# Reading a minibinder interface on a DUF2690 protein

The target is a DUF2690 domain-containing protein from Kitasatospora, possibly just one domain of it. Its site is an exposed strand edge with flanking loops, against which a 73-residue minibinder lays its second strand and first helix.

Target sequence: MRSLIRKAATIGATLALAMSGAVLAAAPASAATSCYASSCTGLDPANTTCANDAVTVSTAGPVELRYSPSCRAAWARDRNAVPGEDVSVRNHQGDYWDYSTVTYSGGNIWSAMVNDKDIQSQAGSSGTNGHFQTGWY

Starting binder: QKIQVNLERKKRGGRYPIVLDTYVKNFTPEMQKRISAAKKRAREIFADIKPEDISDERLEEIKRELFDIANPQ

The two are predicted to dock like this:
């Protein structure tokens, strides 16, 4: 009897959370775009499926080189940017993106993507904290 | 080779910072200097301006200035 009551309470809490989650999950308005390799160039990884499987493959100080195996694309991230900092990413195909918050800033910033399929990439940052560049991955 | 410049409001955690994105194909270290100059000018312009006080027309005007700095003749 006690285990049945606990499971009923859990089901009730789950239903309440599901209703709240469904309201919070107005996700149909935020469609994620898929892309692969060069088709990811210039896309915001947060608006793509690439962010779902991204891993950090190299770091230099606060800057991370992010890589999505499914998209075979890379970008730069700094999760603790201070005002006047930026992030940049480039690849061996000569693509370069720079992202700079030029007003109030701080917190999590990231660049657009570059193709990283069978090509190395590098992330960088410059600003009040100095200059950082990852290795080529 | 022209450096592409985009200047826009982006929502970040309940704020709308002004963001400068730059892109170039066939990147060179010389282009890095020009991108850095555009970023420096942008930070000077926005140092005393609240993002909510900037019109879209003013933002386009600033974007043209930054483009010219990044792509001098």
């Amino acid at each position: 009897m006690r285990s049945l009551i606990r499971k009923a309470a859990t089901i009730g809490a789950t239903l309440a959370l599901a209703m709240s989650g469904a309201v919070l999950a107005a996700a149909p308005a935020s469609a994620a775009t898929s892309c692969y390799a060069s088709s990811c160039t210039g896309l915001d990884p947060a608006n793509t499926t690439c962010a779902n499987d991204a891993v950090t493959v190299s770091t230099a100080g606060p800057v991370e080189l992010r890589y999505s195996p499914s998209c075979r694309a890379a970008w730069a991230r700094d999760r603790n940017a201070v005002p006047g900092e930026d992030v940049s990413v480039r690849n061996h195909q000569g693509d370069y993106w720079d992202y700079s918050t030029v007003t109030y800033s701080g917190g999590n910033i990231w660049s657009a993507m570059v193709n990283d399929k069978d090509i190395q990439s590098q992330a960088g940052s410059s600003g009040t904290n100095g200059h950082f560049q990852t290795g080529w991955y | 080779q022209k450096i592409q410049v985009n200047l826009e409001r982006k929502k970040r955690g309940g704020r709308y910072p002004i963001v400068l994105d730059t892109y170039v194909k066939n990147f060179t270290p010389e282009m890095q200097k020009r991108i850095s100059a555009a970023k420096k000018r942008a930070r000077e312009i926005f140092a005393d301006i609240k993002p909510e006080d900037i019109s879209d027309e003013r933002l386009e005007e600033i974007k043209r200035e930054l483009f010219d700095i990044a792509n001098p003749q």

All structures and outcomes are computed, with no experimental confirmation. Each variant mutates the parent sequence, the best binder so far, and replaces it only if predicted to bind better.

## The paired strand and neighbouring helix

Binder R15 touches target Y104, L20 pairs backbones with target S100, and I35 rests on target Y96. What happens to binding with R15M+L20V+I35W?

Prediction: Binding probably deteriorates sharply. V20 keeps the pairing, but M15 only grazes Y104 and W35 shifts to target D98. Binder V24 also leaves Y96, so the bulky tryptophan may disturb nearby packing.

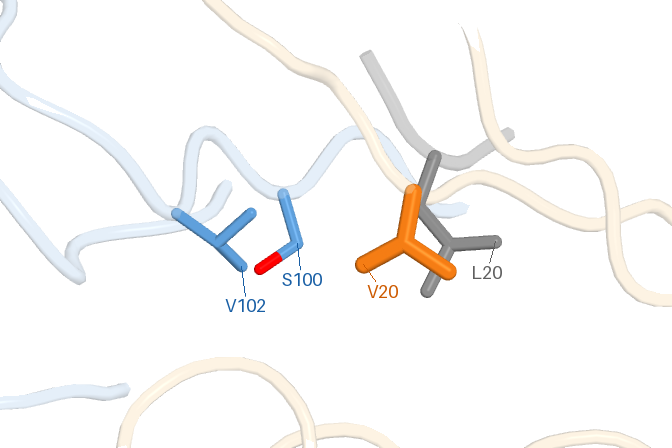
L20V beside target S100 and V102, with old side chains gray, new ones orange and target residues blue. Dashes in these pictures mark polar contacts in a single prediction; the discussion ignores those that don't recur across predictions.

Binder D21 skims target D98 and Y99, and P51 touches target T103. If only improvements are worth making, does D21K+P51T qualify?

Prediction: It qualifies; modelled binding goes up, making this the parent sequence. K21 lies against Y99 and T51 keeps the T103 contact. Replacing a negative charge near D98 plausibly helps, even though binder R12 loses target Y99 and W110.

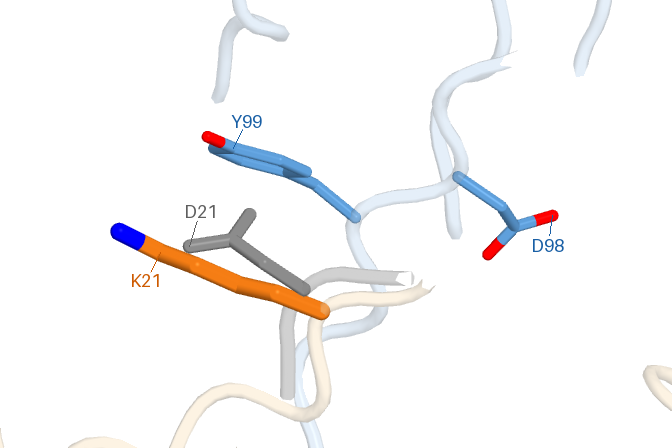
D21K with target D98 and Y99.

Binder L20 pairs with target S100, while K21 lies on target Y99. Does L20R+K21R tend to improve or spoil binding?

Prediction: It tends to spoil it badly, and the binder cannot be placed reliably. Two long, charged side chains may be hard to fit here, but no dependable contacts support an explanation.

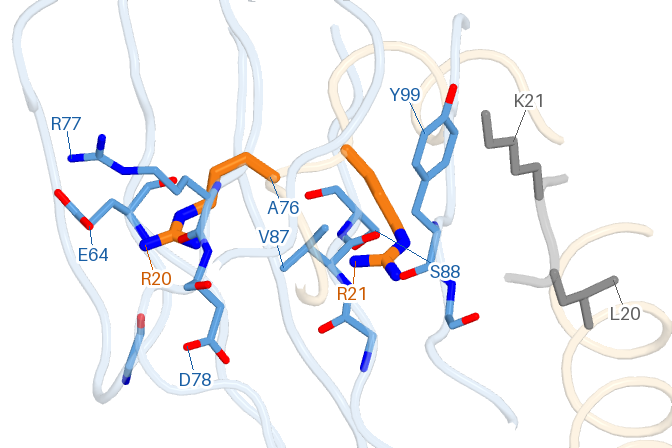
L20R+K21R overlaid on the parent's pose, near target D86, Y99 and S100.

Binder P17 touches target Y104, and A42 touches target V102. How would you characterise P17V+A42Y?

Prediction: Unfavourable; computed binding suffers. V17 moves to target T103, and Y42 hydrogen-bonds to the target backbone at S100 and V102. Binder I18 loses its own pairing with V102, suggesting that the tyrosine displaces the strand.

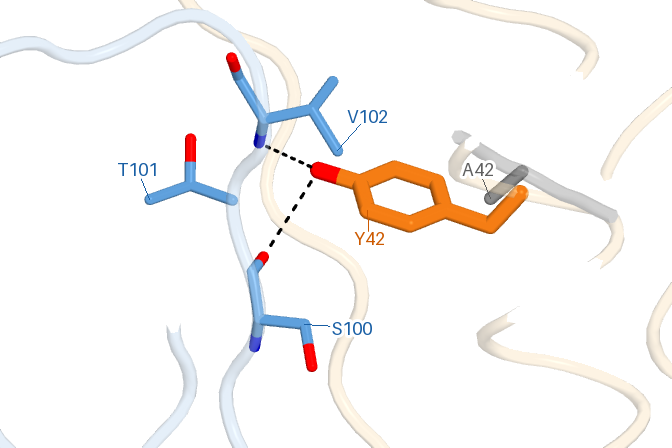
A42Y with target S100, T101 and V102.

## Around target Y96

Binder Y23 hydrogen-bonds to target D95 and covers W97. Binder F27 sits on target R90 and Y96 and pairs with G94, while R43 grazes target G84 and V102. What happens with Y23V+F27T+R43S?

Prediction: Binding probably falls steeply. V23 retains only W97, T27 only Y96, and S43 hardly reaches G84. Removing both rings likely leaves too much surface uncovered.

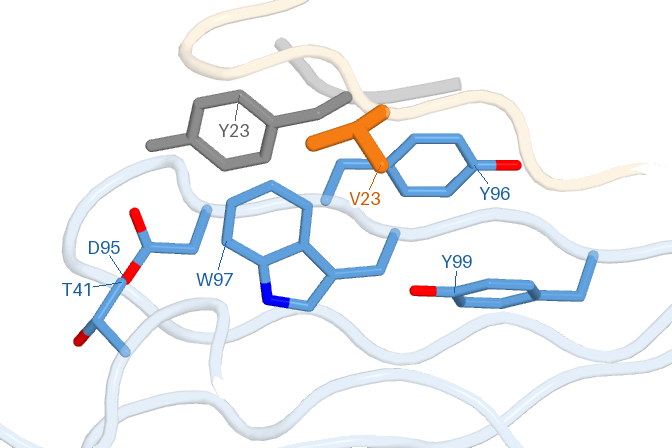
Y23V with target D95, Y96 and W97.

Binder F27, Q32 and I35 all contact target Y96, Q32 through a hydrogen bond. Does F27L+Q32T+I35Y qualify as an improvement?

Prediction: It doesn't; expected binding is flat. L27 keeps Y96 but loses target R90 and G94, and T32 makes no lasting contact. Y35 hydrogen-bonds to Y96, perhaps offsetting those losses.

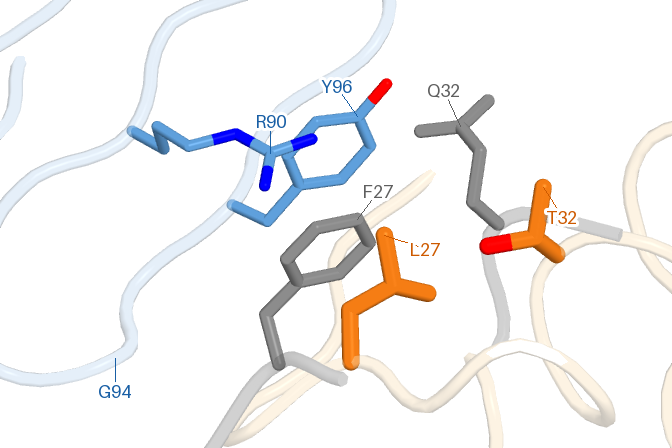
F27L+Q32T with target R90, G94 and Y96.

Binder Y23 hydrogen-bonds to target D95, F27 rests on target R90 and Y96, and F46 on target V102 and T103. Does Y23F+F27R+F46Y help or hurt?

Prediction: It seems to do neither. F23 covers target D95, Y96 and W97, suggesting that the ring matters more than the hydroxyl. R27 holds Y96 despite its like charge near R90, and Y46 keeps V102.

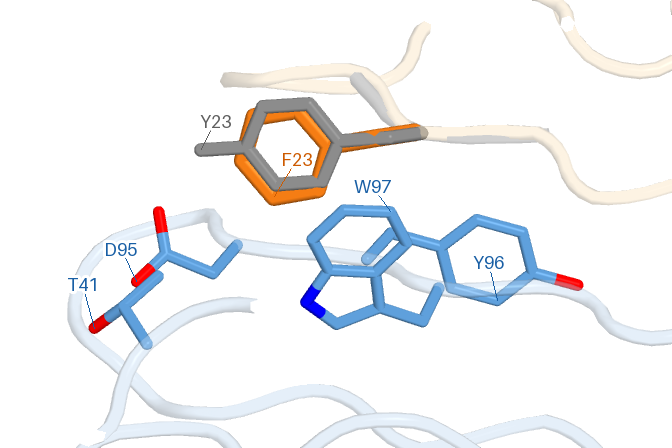
Y23F with target D95, Y96 and W97.

Binder F27, Q32 and I35 surround target Y96, with I35 also touching target D98. How would you characterise F27Y+Q32L+I35D?

Prediction: Favourable; modelled binding improves, and all three mutations enter the parent sequence. Y27 spreads over target R90, G94, D95 and Y96 and hydrogen-bonds to the N91 backbone, while L32 presses against Y96. These gains may outweigh placing D35 near the like-charged D98.

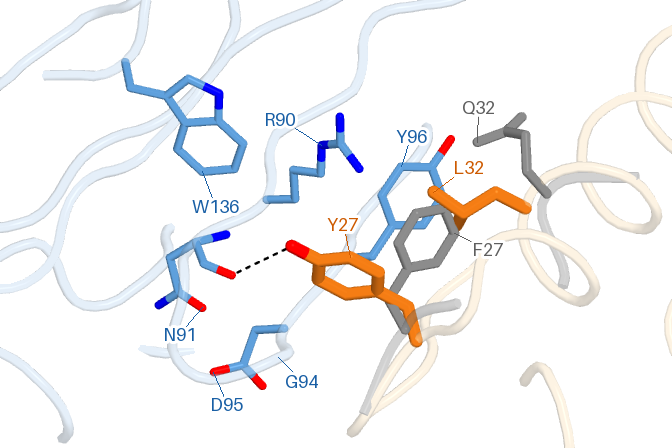
F27Y+Q32L with target R90, N91, G94, D95 and Y96.

## Along the strand edge

Binder P17 touches target Y104, and L20 pairs with target S100. What happens with P17F+L20V?

Prediction: Binding probably improves, and both mutations carry forward. F17 spans target T101 and Y104, and binder R12 gains hydrogen bonds to Y104 and the target N108 backbone. V20 keeps its pairing, and valine generally suits strands. Its presence in the opening variant shows that a losing combination need not condemn every member.

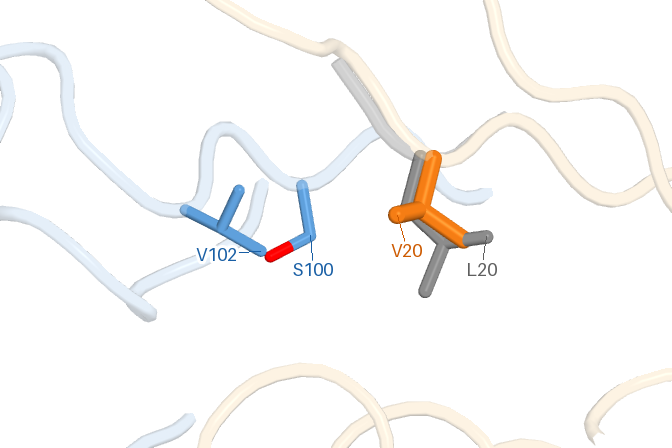
L20V with target S100 and V102.

Binder R15 has no stable contact, F17 covers target T101 and Y104, and V24 pairs with and touches target Y96. Does R15S+F17T+V24Q qualify as a gain?

Prediction: It doesn't; computed binding goes down. S15 stays free and Q24 preserves the Y96 contacts. T17 hydrogen-bonds to target T101 and T103, but binder R12 loses its bond to Y104. Small polar contacts may be a poor substitute for the ring.

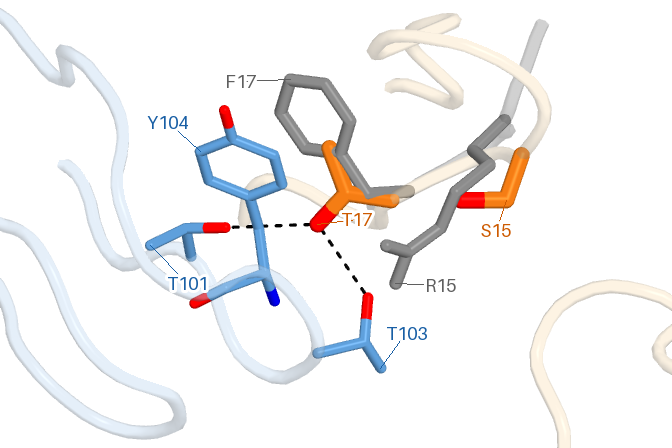
F17T+R15S with target T101, T103 and Y104.

Binder V20 pairs with target S100, while K25 forms a salt bridge with target D95 and bonds to the Q93 backbone. Does V20F+K25R improve or spoil binding?

Prediction: It tends to spoil it. F20 keeps the pairing without adding contacts, and R25 merely brushes target G94 and D95. The lost salt bridge is a likely cost, even with the positive charge conserved.

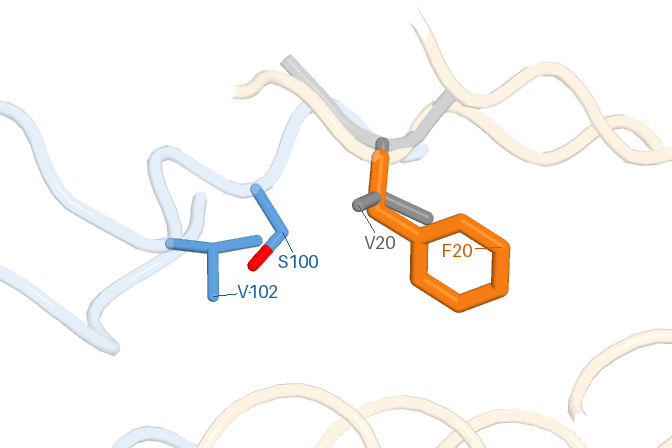
V20F with target S100 and V102.

Binder Y23 contacts target D95 and W97, N26 pairs with target G94, and D35 lies near target D98. How would you characterise Y23A+N26D+D35E?

Prediction: Strongly unfavourable for modelled binding. A23 touches only W97, and D26 keeps the pairing. E35 reaches target Y96 but remains near D98. As with Y23V, losing the ring is a plausible cause, and added negative charge near target D95 may contribute.

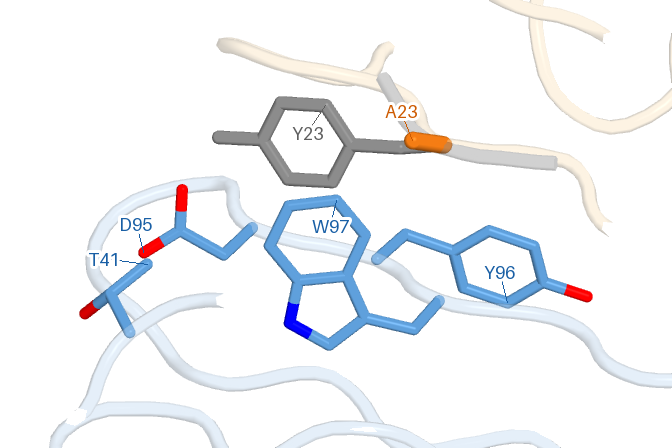
Y23A with target D95, Y96 and W97.

Binder V19 rests on target Y99, and Y27 bonds to the target backbone at N91 and G94. What happens with V19P+Y27F?

Prediction: Binding probably deteriorates greatly. F27 keeps its packing but loses both bonds. P19 leaves Y99, and binder I18 unpairs from target V102. Proline, which lacks a backbone NH and distorts strands, is the stronger suspect, since earlier parents tolerate F27.

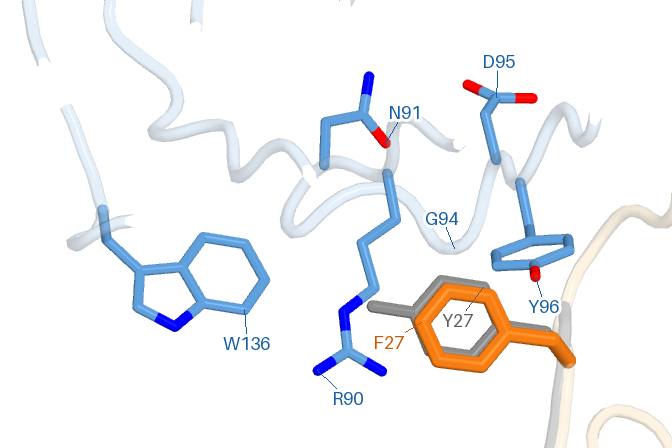
Y27F with target R90, N91, G94 and Y96.

## The flanks and centre of the site

Binder R12 touches target Y104 and W110 and hydrogen-bonds to Y104 and the N108 backbone, while L32 rests on target Y96. Does R12L+L32M qualify as an improvement?

Prediction: It doesn't; expected binding drops. M32 keeps Y96 and adds target R90, whereas L12 retains only packing on Y104. Leucine cannot supply arginine's hydrogen bonds, which may explain the decline.

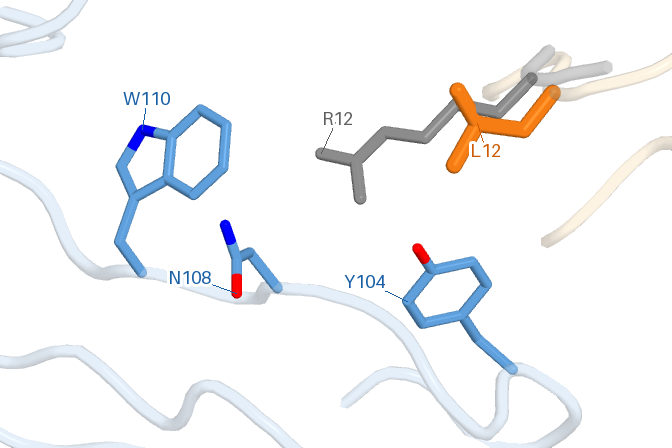
R12L with target Y104, N108 and W110.

Binder V19 touches target Y99, and L32 touches target Y96. Does V19I+L32S help or hurt?

Prediction: It tends to hurt. I19 adds target I109, but S32 falls away from Y96 and binder Y27 loses target R90. Leucine may be supporting the packing around Y27.

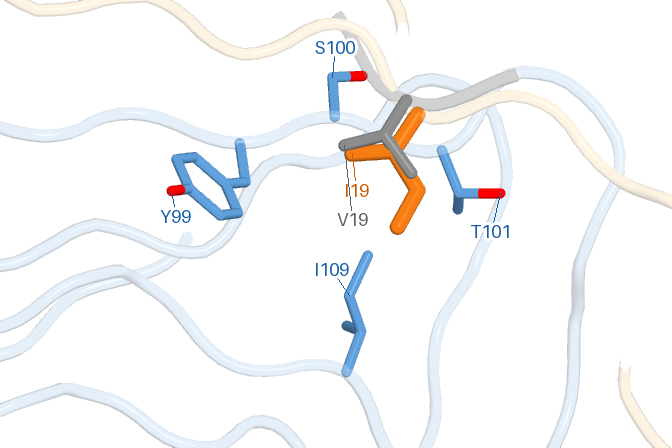
V19I with target Y99, S100, T101 and I109.

Binder V20 and T22 pair with target S100 and D98 respectively, and K39 touches both, forming a salt bridge with D98. How would you characterise V20L+T22F+K39S?

Prediction: Very unfavourable, with no trustworthy placement of the binder. Earlier parents carry L20, so suspicion falls on the bulk of F22 or the removal of K39's charge, though no contacts can confirm this.

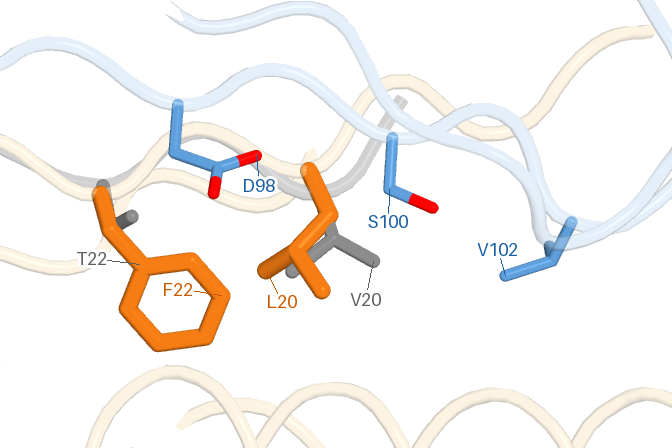
V20L+T22F overlaid on the parent's pose, with target D98, S100 and V102.

Binder R12 bonds to target Y104 and N108, T22 to target D98, and K25 to target Q93 and D95. What happens with R12K+T22F+K25S?

Prediction: Binding probably weakens. K12 and S25 scarcely reach the target. F22 stays paired with D98 and leans on it, while binder K39 loses its packing on D98 and S100. The loss is likely shared among these sites.

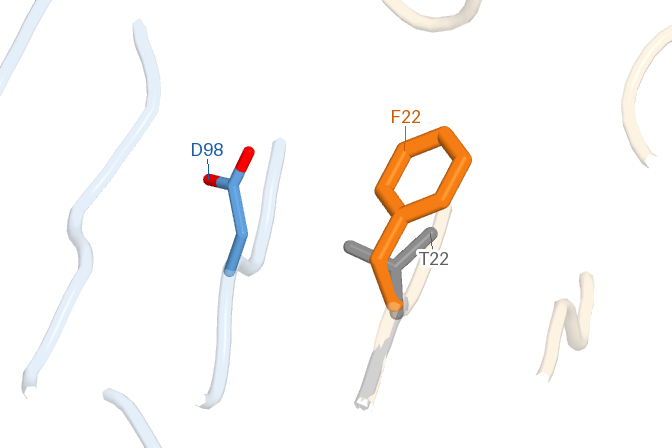
T22F with target D98.

## What this target wants

The best design carries P17F+L20V+D21K+F27Y+Q32L+I35D+P51T and is predicted, with a confident interface, to bind far better than the start.

Final binder: QKIQVNLERKKRGGRYFIVVKTYVKNYTPEMLKRDSAAKKRAREIFADIKTEDISDERLEEIKRELFDIANPQ

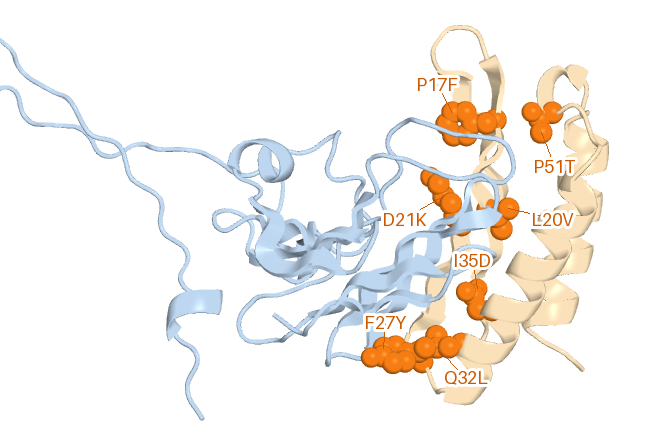
The final complex, with the target pale blue, the binder pale orange and side chains changed from the start as orange spheres.

The predictions favour an unbroken backbone pairing of binder positions 18, 20, 22, 24 and 26 with target V102, S100, D98, Y96 and G94. Along it, they favour valine at binder 19 and 20, threonine at 22, and aromatic rings at 17, over target T101 and Y104, and at 23, over target D95 and W97. Binder Y27 and L32 suit the patch around target Y96.

Positive binder side chains complete the favoured interface: R12 at target Y104 and N108, K21 on Y99, K25 at D95 and K39 at D98. Even swaps between lysine and arginine appear only in variants that score worse.

The predictions argue against proline at binder 19, bulk at 20, 22 or 42, and small residues at 23. Because every variant combines mutations, each of these preferences remains an inference, and binder D35 in particular may simply be a passenger.